Biochemist: The target is a Colicin E3-like ribonuclease domain-containing protein from Clostridia, possibly just one domain of it: MRLKIRRNKHLIPYSPPSFLEDCFILSKRIEGKKTWKSRDGKRLYQWDSQHGDVEIYSAKNGVHLGSADKITGRTIKPAVKGRKLSDV

The starting binder is a nanobody, numbered sequentially along its chain: QVKLQESGGGLVQPGESLTLSCAVSVRDGVPGQMGWYRQAPGKQREMVASINRRGRTLYLDSVKGRFTVSRDNTKNTVKLQMNSLKPEDTAIYYCNAHVMYEGDFEFYWGQGTQVTVSS

Here is the predicted structure of the unmutated complex.
């Protein structure tokens, strides 16, 4: 199915199935985005609509820890130096 | 329209137990994650316990082993069993529910129920 062209890029919406279904959704948005917390409470996740994967951040300080596969939750991309969520 | 009706708060002695209950009424949308937050005077509201649609639970560290959250998906009810209560558990407790609508969700809050543990 061809999506209607948007200015500059095409986005991949989040959809199940995903390891995020076992996680916990925060009752606030961080940097305007829906955010999940891991089962052990140590990680935050946000959907990356540009690449169709899940960004991983530390729940303690918001530091980027890499990207996870949507289905399995395994890390598939390394941390990007200097990338961080504020207001965690 | 979404309505959250809390019950079960009260005044208790240290070491006693209370059960909070919240009935979640939904006209449209699908109930998802539910849980309990609390707010003590002069403090920010904090997550106490959450339970998702698959039954996974997450607890505030200071209540682990004492509090148990559960849900009844047939009645859309979430409960919080609070055992071994301490004066530091004194707060207004709020039911929280996420209701999913076509591709997104909204959060809803109850009006709160007071829990007071005498010091």
């Amino acid at each position: 199915m061809r999506l209607k062209i948007r200015r500059n890029k095409h986005l991949i919406p989040y959809s199940p199935p995903s390891f995020l279904e076992d996680c916990f959704i925060l009752s606030k948005r961080i940097e305007g985005k829906k955010t999940w917390k891991s089962r052990d409470g140590k990680r935050l996740y946000q959907w990356d609509s540009q690449h169709g994967d899940v960004e991983i951040y530390s729940a303690k300080n918001g530091v980027h820890l890499g990207s996870a596969d949507k289905i399995t939750g395994r890390t598939i991309k390394p941390a990007v130096k200097g990338r961080k969520l504020s207001d965690v | 329209q979404v309505k959250l009706q809390e019950s079960g708060g009260g005044l208790v002695q240290p070491g006693e137990s209370l059960t909070l209950s919240c009935a979640v009424s939904v006209r449209d949308g699908v109930p998802g994650q539910m849980g309990w937050y609390r707010q003590a005077p002069g403090k920010q509201r904090e997550m106490v316990a959450s339970i998702n649609r698959r039954g996974r639970t997450l607890y505030l560290d200071s209540v682990k082993g004492r509090f148990t959250v559960s849900r009844d998906n047939t009645k859309n009810t979430v409960k919080l069993q609070m055992n071994s209560l301490k004066p530091e558990d004194t707060a207004i407790y709020y039911c929280n529910a996420h209701v999913m609508y076509e591709g997104d969700f909204e959060f809803y809050w109850g009006q709160g129920t007071q829990v007071t543990v005498s010091s």

Structural biologist: All structures and binding outcomes here are computed predictions, not assay measurements.

Biochemist: Does the nanobody with p.His98Arg, in CDR3, still hold onto the target as well as the starting design?

Structural biologist: No, it is predicted to hold on far less well. His98 lies against the target's Ile25 and hydrogen-bonds to its Ser27. With arginine there is no reliable bound structure, so I can only infer that a long, charged chain suits this spot poorly.

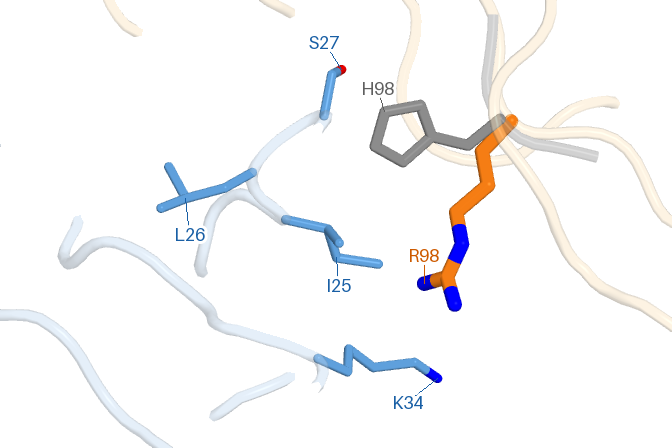
The p.His98Arg variant is overlaid on the earlier pose near Ile25, Ser27 and Lys34, with the old side chain gray, the new one orange and target residues blue. The close-ups each come from a single predicted structure, whose polar contacts are dashed; only those that persist from model to model count as bonds in the text.

Biochemist: Would p.Phe105Leu, also in CDR3, outcompete the starting design?

Structural biologist: No, it would be expected to lose badly. Phe105 rests against the target's Ile25 and Lys34. Leucine may be too small to cover them, though the variant's placement is too uncertain to tell.

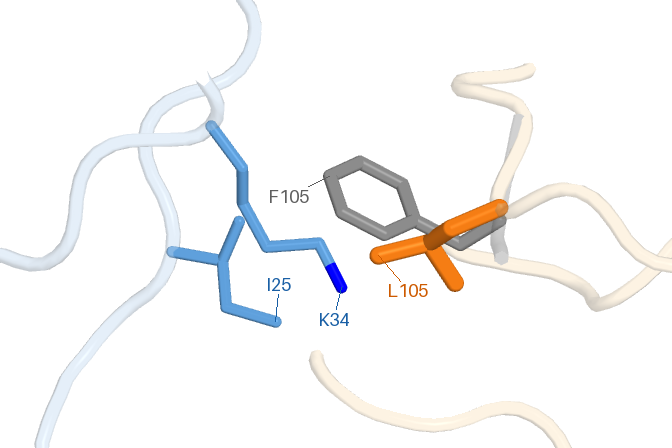
The p.Phe105Leu variant is overlaid on the earlier pose beside the target's Ile25 and Lys34.

Biochemist: How does p.Arg56Tyr, in CDR2, change affinity?

Structural biologist: It raises predicted affinity and becomes the current lead. Arg56 forms a salt bridge with the target's Asp22 and touches Phe24, but sits near the like-charged Arg39. Tyrosine lies against Asp22 and Arg39 without that repulsion. This apparently outweighs losing the salt bridge and, elsewhere, two hydrogen bonds to the target's Ser27.

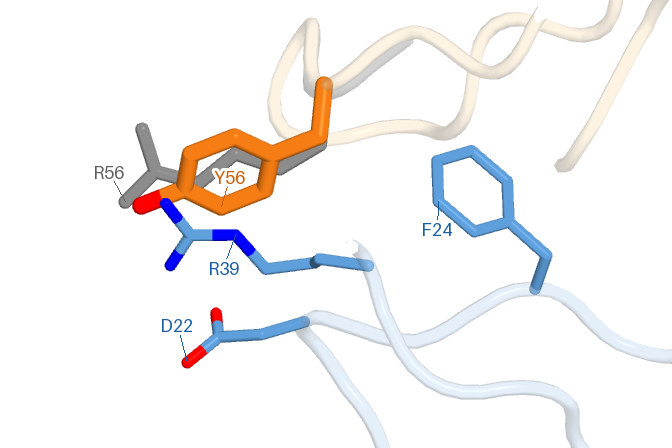
Here p.Arg56Tyr is shown with the target's Asp22, Phe24 and Arg39.

Biochemist: With p.Leu58Met in CDR2 and p.Glu102Arg in CDR3 together, does the nanobody hold on as well?

Structural biologist: Yes, and even better in the prediction, so both carry forward. In the preceding design Leu58 touches only the target's Phe24, whereas flexible methionine also reaches Lys37 and Arg39. The binder's Tyr56 picks up Phe24 too. Position 102 makes no lasting contact either way, but neither mutation is isolated, so I can't divide the credit.

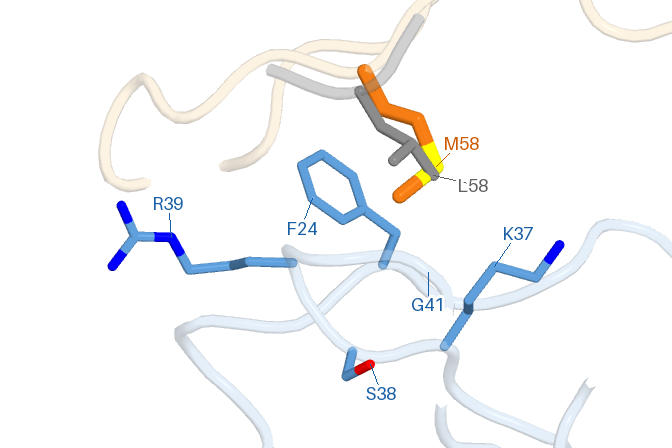
The p.Leu58Met site is shown with the target's Phe24, Lys37 and Arg39.

Biochemist: Would p.Tyr56Arg, on this new background, outcompete the current lead?

Structural biologist: No, it would be expected to lose by a wide margin. Tyr56 here touches the target's Asp22, Phe24 and Arg39, hydrogen-bonding to the last. Arginine restores the Asp22 salt bridge, and the Ser27 hydrogen bonds return, but so does the positive charge beside Arg39. The binder's Asn52 also loses its bond to Asp22's backbone.

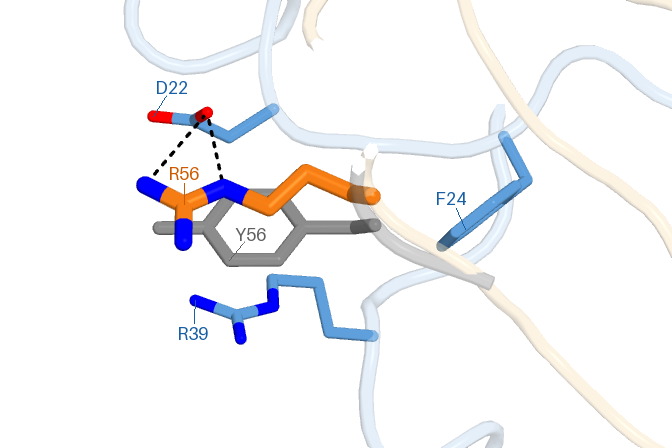
This view shows p.Tyr56Arg among the target's Asp22, Phe24 and Arg39.

Biochemist: What does p.Asn52Lys, in CDR2, do to affinity?

Structural biologist: It lowers predicted affinity sharply. Asn52 hydrogen-bonds to the backbone of the target's Asp22 and Cys23 while resting against Phe24. Lysine yields no trustworthy complex, and I suspect it cannot reproduce the short amide's geometry.

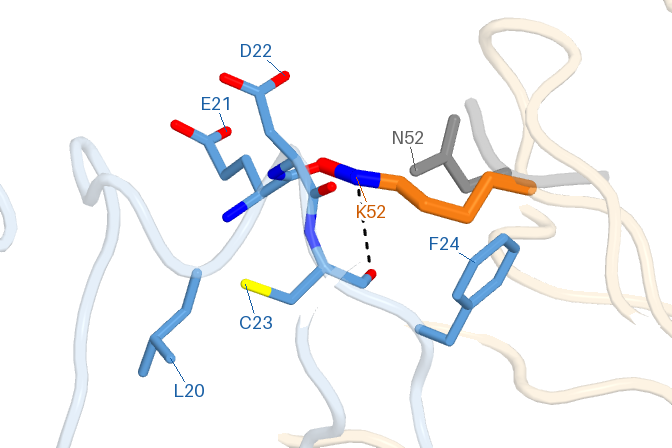
The p.Asn52Lys site is shown with the target's Asp22, Cys23 and Phe24.

Biochemist: With the opposite charge, p.Asn52Glu, does it hold on as well as the current lead?

Structural biologist: No, its predicted hold is far weaker, again without a dependable structure. Glutamate's carboxylate cannot donate hydrogen bonds as asparagine's amide can. Since both charges fare badly, the site probably needs a compact, neutral partner for the target's backbone.

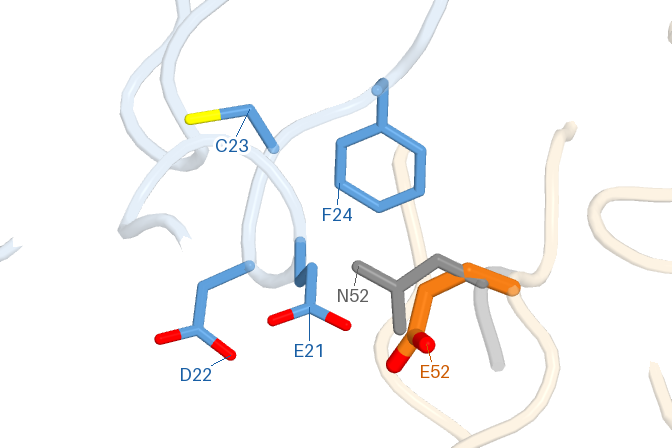
Here p.Asn52Glu appears beside the target's Glu21, Asp22, Cys23 and Phe24.

Biochemist: Would p.Phe107Trp, in CDR3, outcompete the current lead?

Structural biologist: Yes, it plausibly would, and on that prediction it takes over. Both rings cover the target's Ile25, Leu26 and Ser27, but tryptophan, with its ring NH, adds a hydrogen bond to Leu26's backbone. That seems worth more than the salt bridge lost between the binder's Asp104 and the target's Lys34.

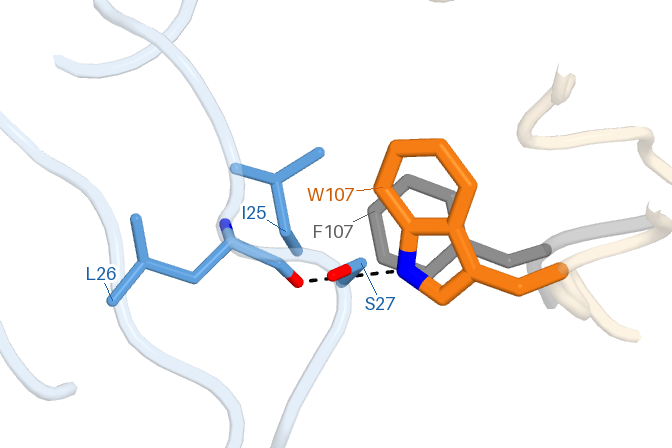
This close-up shows p.Phe107Trp with the target's Ile25, Leu26 and Ser27.

Biochemist: How do p.Tyr56Asn and p.Phe105Leu together change affinity?

Structural biologist: They lower it in the model, so neither is kept. Tyr56 in the current lead contacts the target's Asp22 and Arg39, while asparagine contacts Phe24 and Arg39. Position 105 only grazes the target's Lys34 with either side chain. Losing either ring could be responsible, and this design cannot separate them.

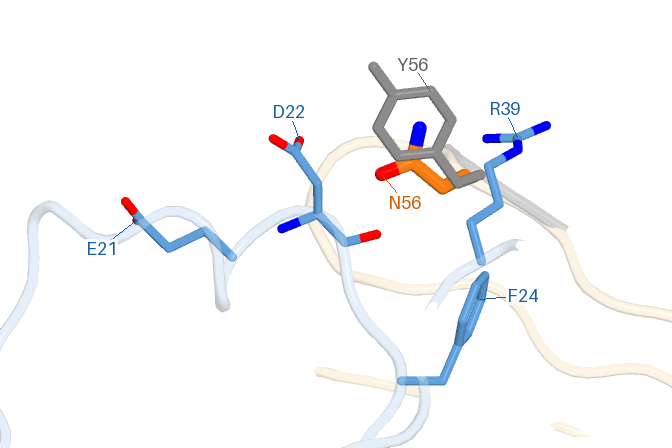
The p.Tyr56Asn site is shown with the target's Asp22, Phe24 and Arg39.

Biochemist: Does p.Arg54Val, in CDR2, hold on as well?

Structural biologist: No, it is predicted to hold on less well. Arg54 forms salt bridges with Glu21 and Asp22, an acidic pair in a target helix. Short, neutral valine only brushes them. A new hydrogen bond from the binder's Tyr56 to the target's Arg39 apparently doesn't compensate.

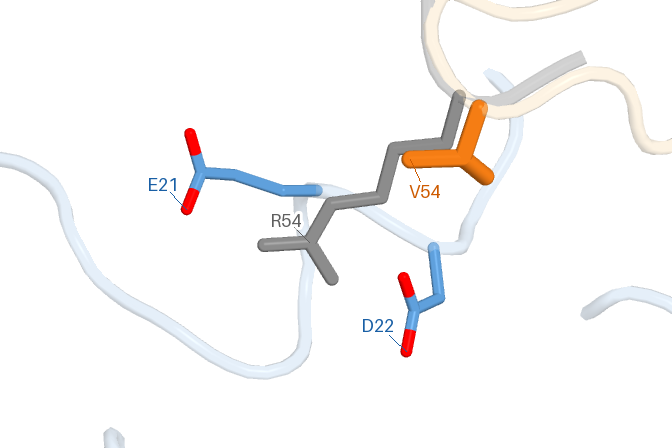
Here p.Arg54Val is drawn with the target's Glu21 and Asp22.

Biochemist: Would p.Tyr56Lys outcompete the current lead?

Structural biologist: No, it would be expected to lose heavily, and its bound position is unresolved. Lysine removes the ring that meets the target's Asp22 and Arg39 and, like arginine, presumably brings a positive charge close to Arg39.

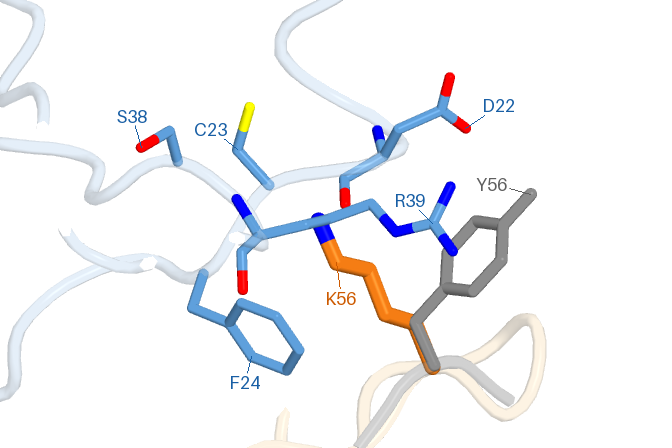
The p.Tyr56Lys variant is overlaid on the earlier pose near the target's Asp22, Phe24 and Arg39.

Biochemist: How does p.His98Tyr change affinity?

Structural biologist: It raises computed affinity, making this the current lead. On this background His98 touches just the target's Ile25. Tyrosine keeps that contact and adds a hydrogen bond to Lys34, presumably because its hydroxyl reaches farther.

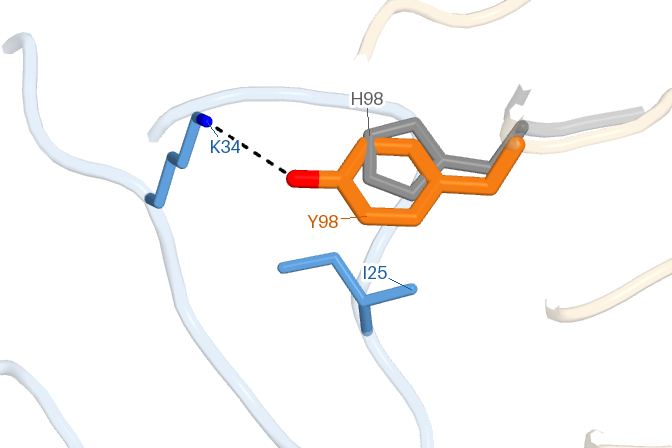
This view shows p.His98Tyr with the target's Ile25 and Lys34.

Biochemist: Does p.Met58Phe keep as good a hold?

Structural biologist: No, the predicted hold is much weaker. Met58 touches the target's Phe24, Lys37 and Arg39, while phenylalanine misses Arg39. A rigid ring may fit less well than a flexible chain, though that one lost contact hardly explains so large a drop.

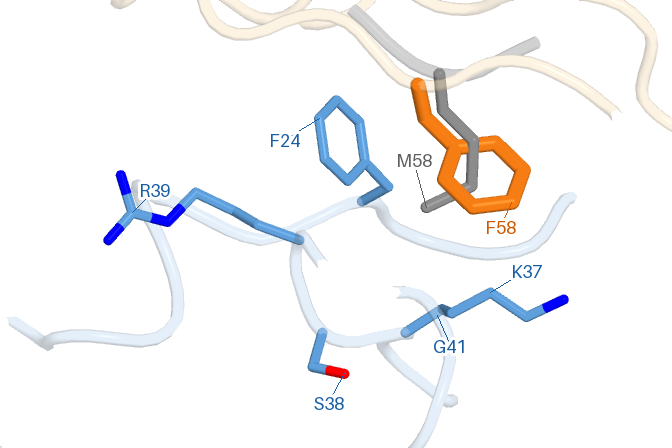
Here p.Met58Phe is shown among the target's Phe24, Lys37 and Arg39.

Biochemist: Would p.Tyr56Phe outcompete the current lead?

Structural biologist: Plausibly not; they look evenly matched in the prediction, so tyrosine stays. Both rings lie against the target's Asp22 and Arg39, which suggests that the ring matters here and the hydroxyl is dispensable.

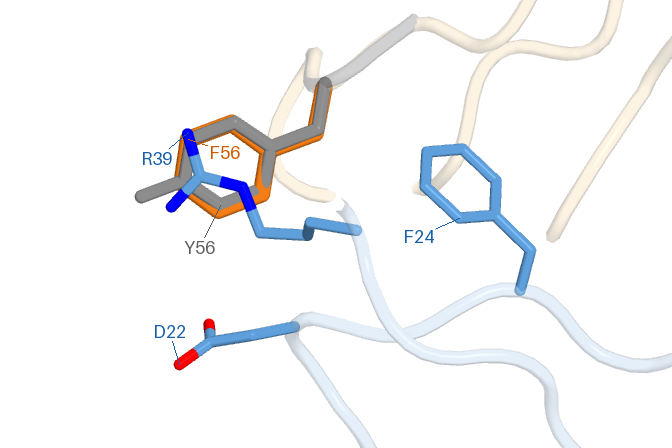
This close-up shows p.Tyr56Phe with the target's Asp22, Phe24 and Arg39.

Biochemist: And what does p.Tyr98Phe do to affinity?

Structural biologist: It lowers predicted affinity greatly. Phenylalanine touches the target's Ile25, Lys34 and Trp36 but cannot hydrogen-bond to Lys34, which gains a salt bridge with the binder's Glu106. Over in CDR2, Ser50 loses the target's Phe24, and Met58 loses Lys37 and Arg39. I infer that this hydroxyl helps seat the whole nanobody.

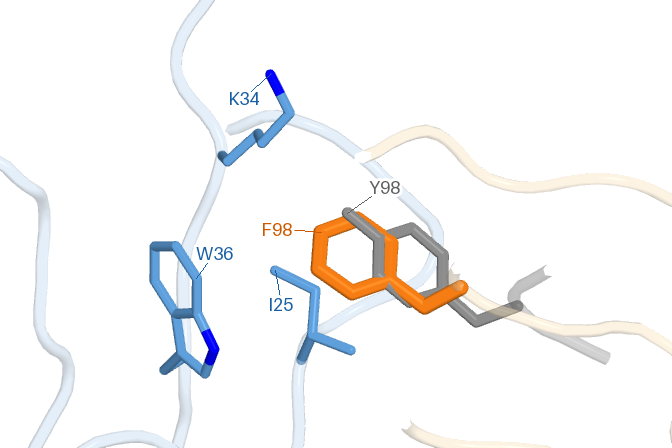
Here p.Tyr98Phe appears with the target's Ile25, Lys34 and Trp36.

Biochemist: With Trp107 and Tyr98 now in place, does p.Tyr56Arg hold on as well as the current lead?

Structural biologist: No, it is modelled to hold on less well. Arginine forms its salt bridge with the target's Asp22 and touches Phe24, and the binder's Asn52 gains a bond to Glu21's backbone. Even so, trading the ring for a positive charge beside Arg39 seems to cost more.

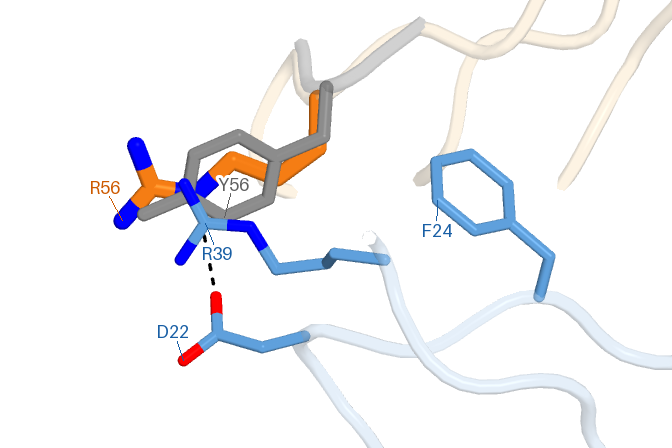
The p.Tyr56Arg site is drawn with the target's Asp22, Phe24 and Arg39.

Biochemist: Would p.Asn96His, in CDR3, outcompete the current lead?

Structural biologist: No, it would be expected to lose. Asn96 only skims the target's Ser27, and histidine makes fuller contact. However, the binder's Trp109 loses Ser27 and Met58 loses Arg39, so the larger side chain may push other contacts apart.

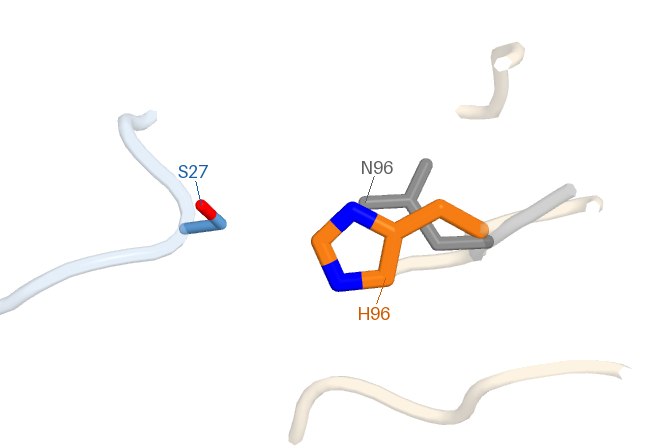
This view shows p.Asn96His beside the target's Ser27.

Biochemist: How does p.Tyr56Thr change affinity?

Structural biologist: It lowers predicted affinity steeply. Threonine touches the target's Phe24 and Arg39 but not Asp22, and the binder's Asn52 loses its bond to Asp22's backbone. Avoiding positive charge therefore seems insufficient here; a broad ring probably bridges Asp22 and Arg39 best.

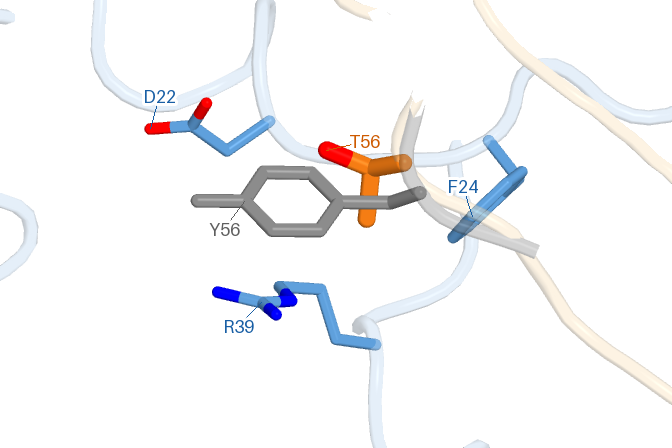
Here p.Tyr56Thr is shown with the target's Asp22, Phe24 and Arg39.

Biochemist: Which design is best overall?

Structural biologist: The one carrying p.Arg56Tyr, p.Leu58Met, p.His98Tyr, p.Glu102Arg and p.Phe107Trp. It is predicted to bind far better than the starting design, with a confidently modelled interface. Its sequence is: QVKLQESGGGLVQPGESLTLSCAVSVRDGVPGQMGWYRQAPGKQREMVASINRRGYTMYLDSVKGRFTVSRDNTKNTVKLQMNSLKPEDTAIYYCNAYVMYRGDFEWYWGQGTQVTVSS

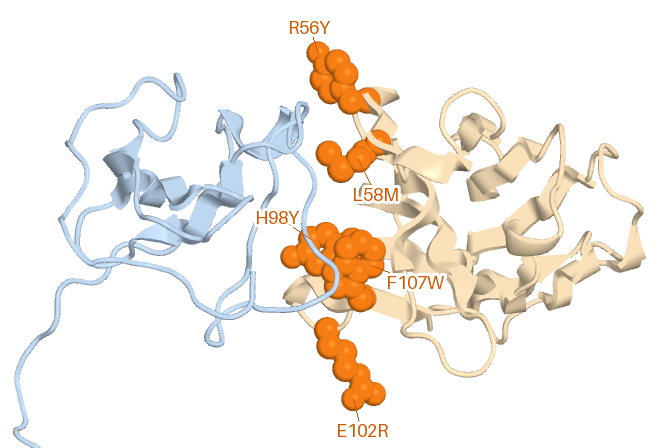
The whole final complex is shown with the target pale blue, the binder pale orange and the side chains that differ from the start as orange spheres.

Biochemist: So what does this target want from a binder?

Structural biologist: The predictions favor covering its stretch from Glu21 to Ser27, along with Lys34, Lys37 and Arg39. In CDR2, they favor positive Arg54 against the acidic pair, compact Asn52 bonding to the backbone, tyrosine or phenylalanine at 56, and flexible methionine at 58, although methionine's gain comes paired with Arg102. In CDR3, they favor Tyr98 with its hydroxyl for Lys34, and Trp107 bonding to Leu26's backbone.

The binder's Gln33, Tyr37, Ser50 and Trp109 complete the contacts with Phe24, Ile25 and Ser27, but no design varies them. Phe105 looks worth keeping, though the clear evidence comes from the starting background.

The predictions disfavor lysine or glutamate at 52, valine at 54, positive or small side chains at 56, phenylalanine at 58, histidine at 96, and arginine or phenylalanine at 98.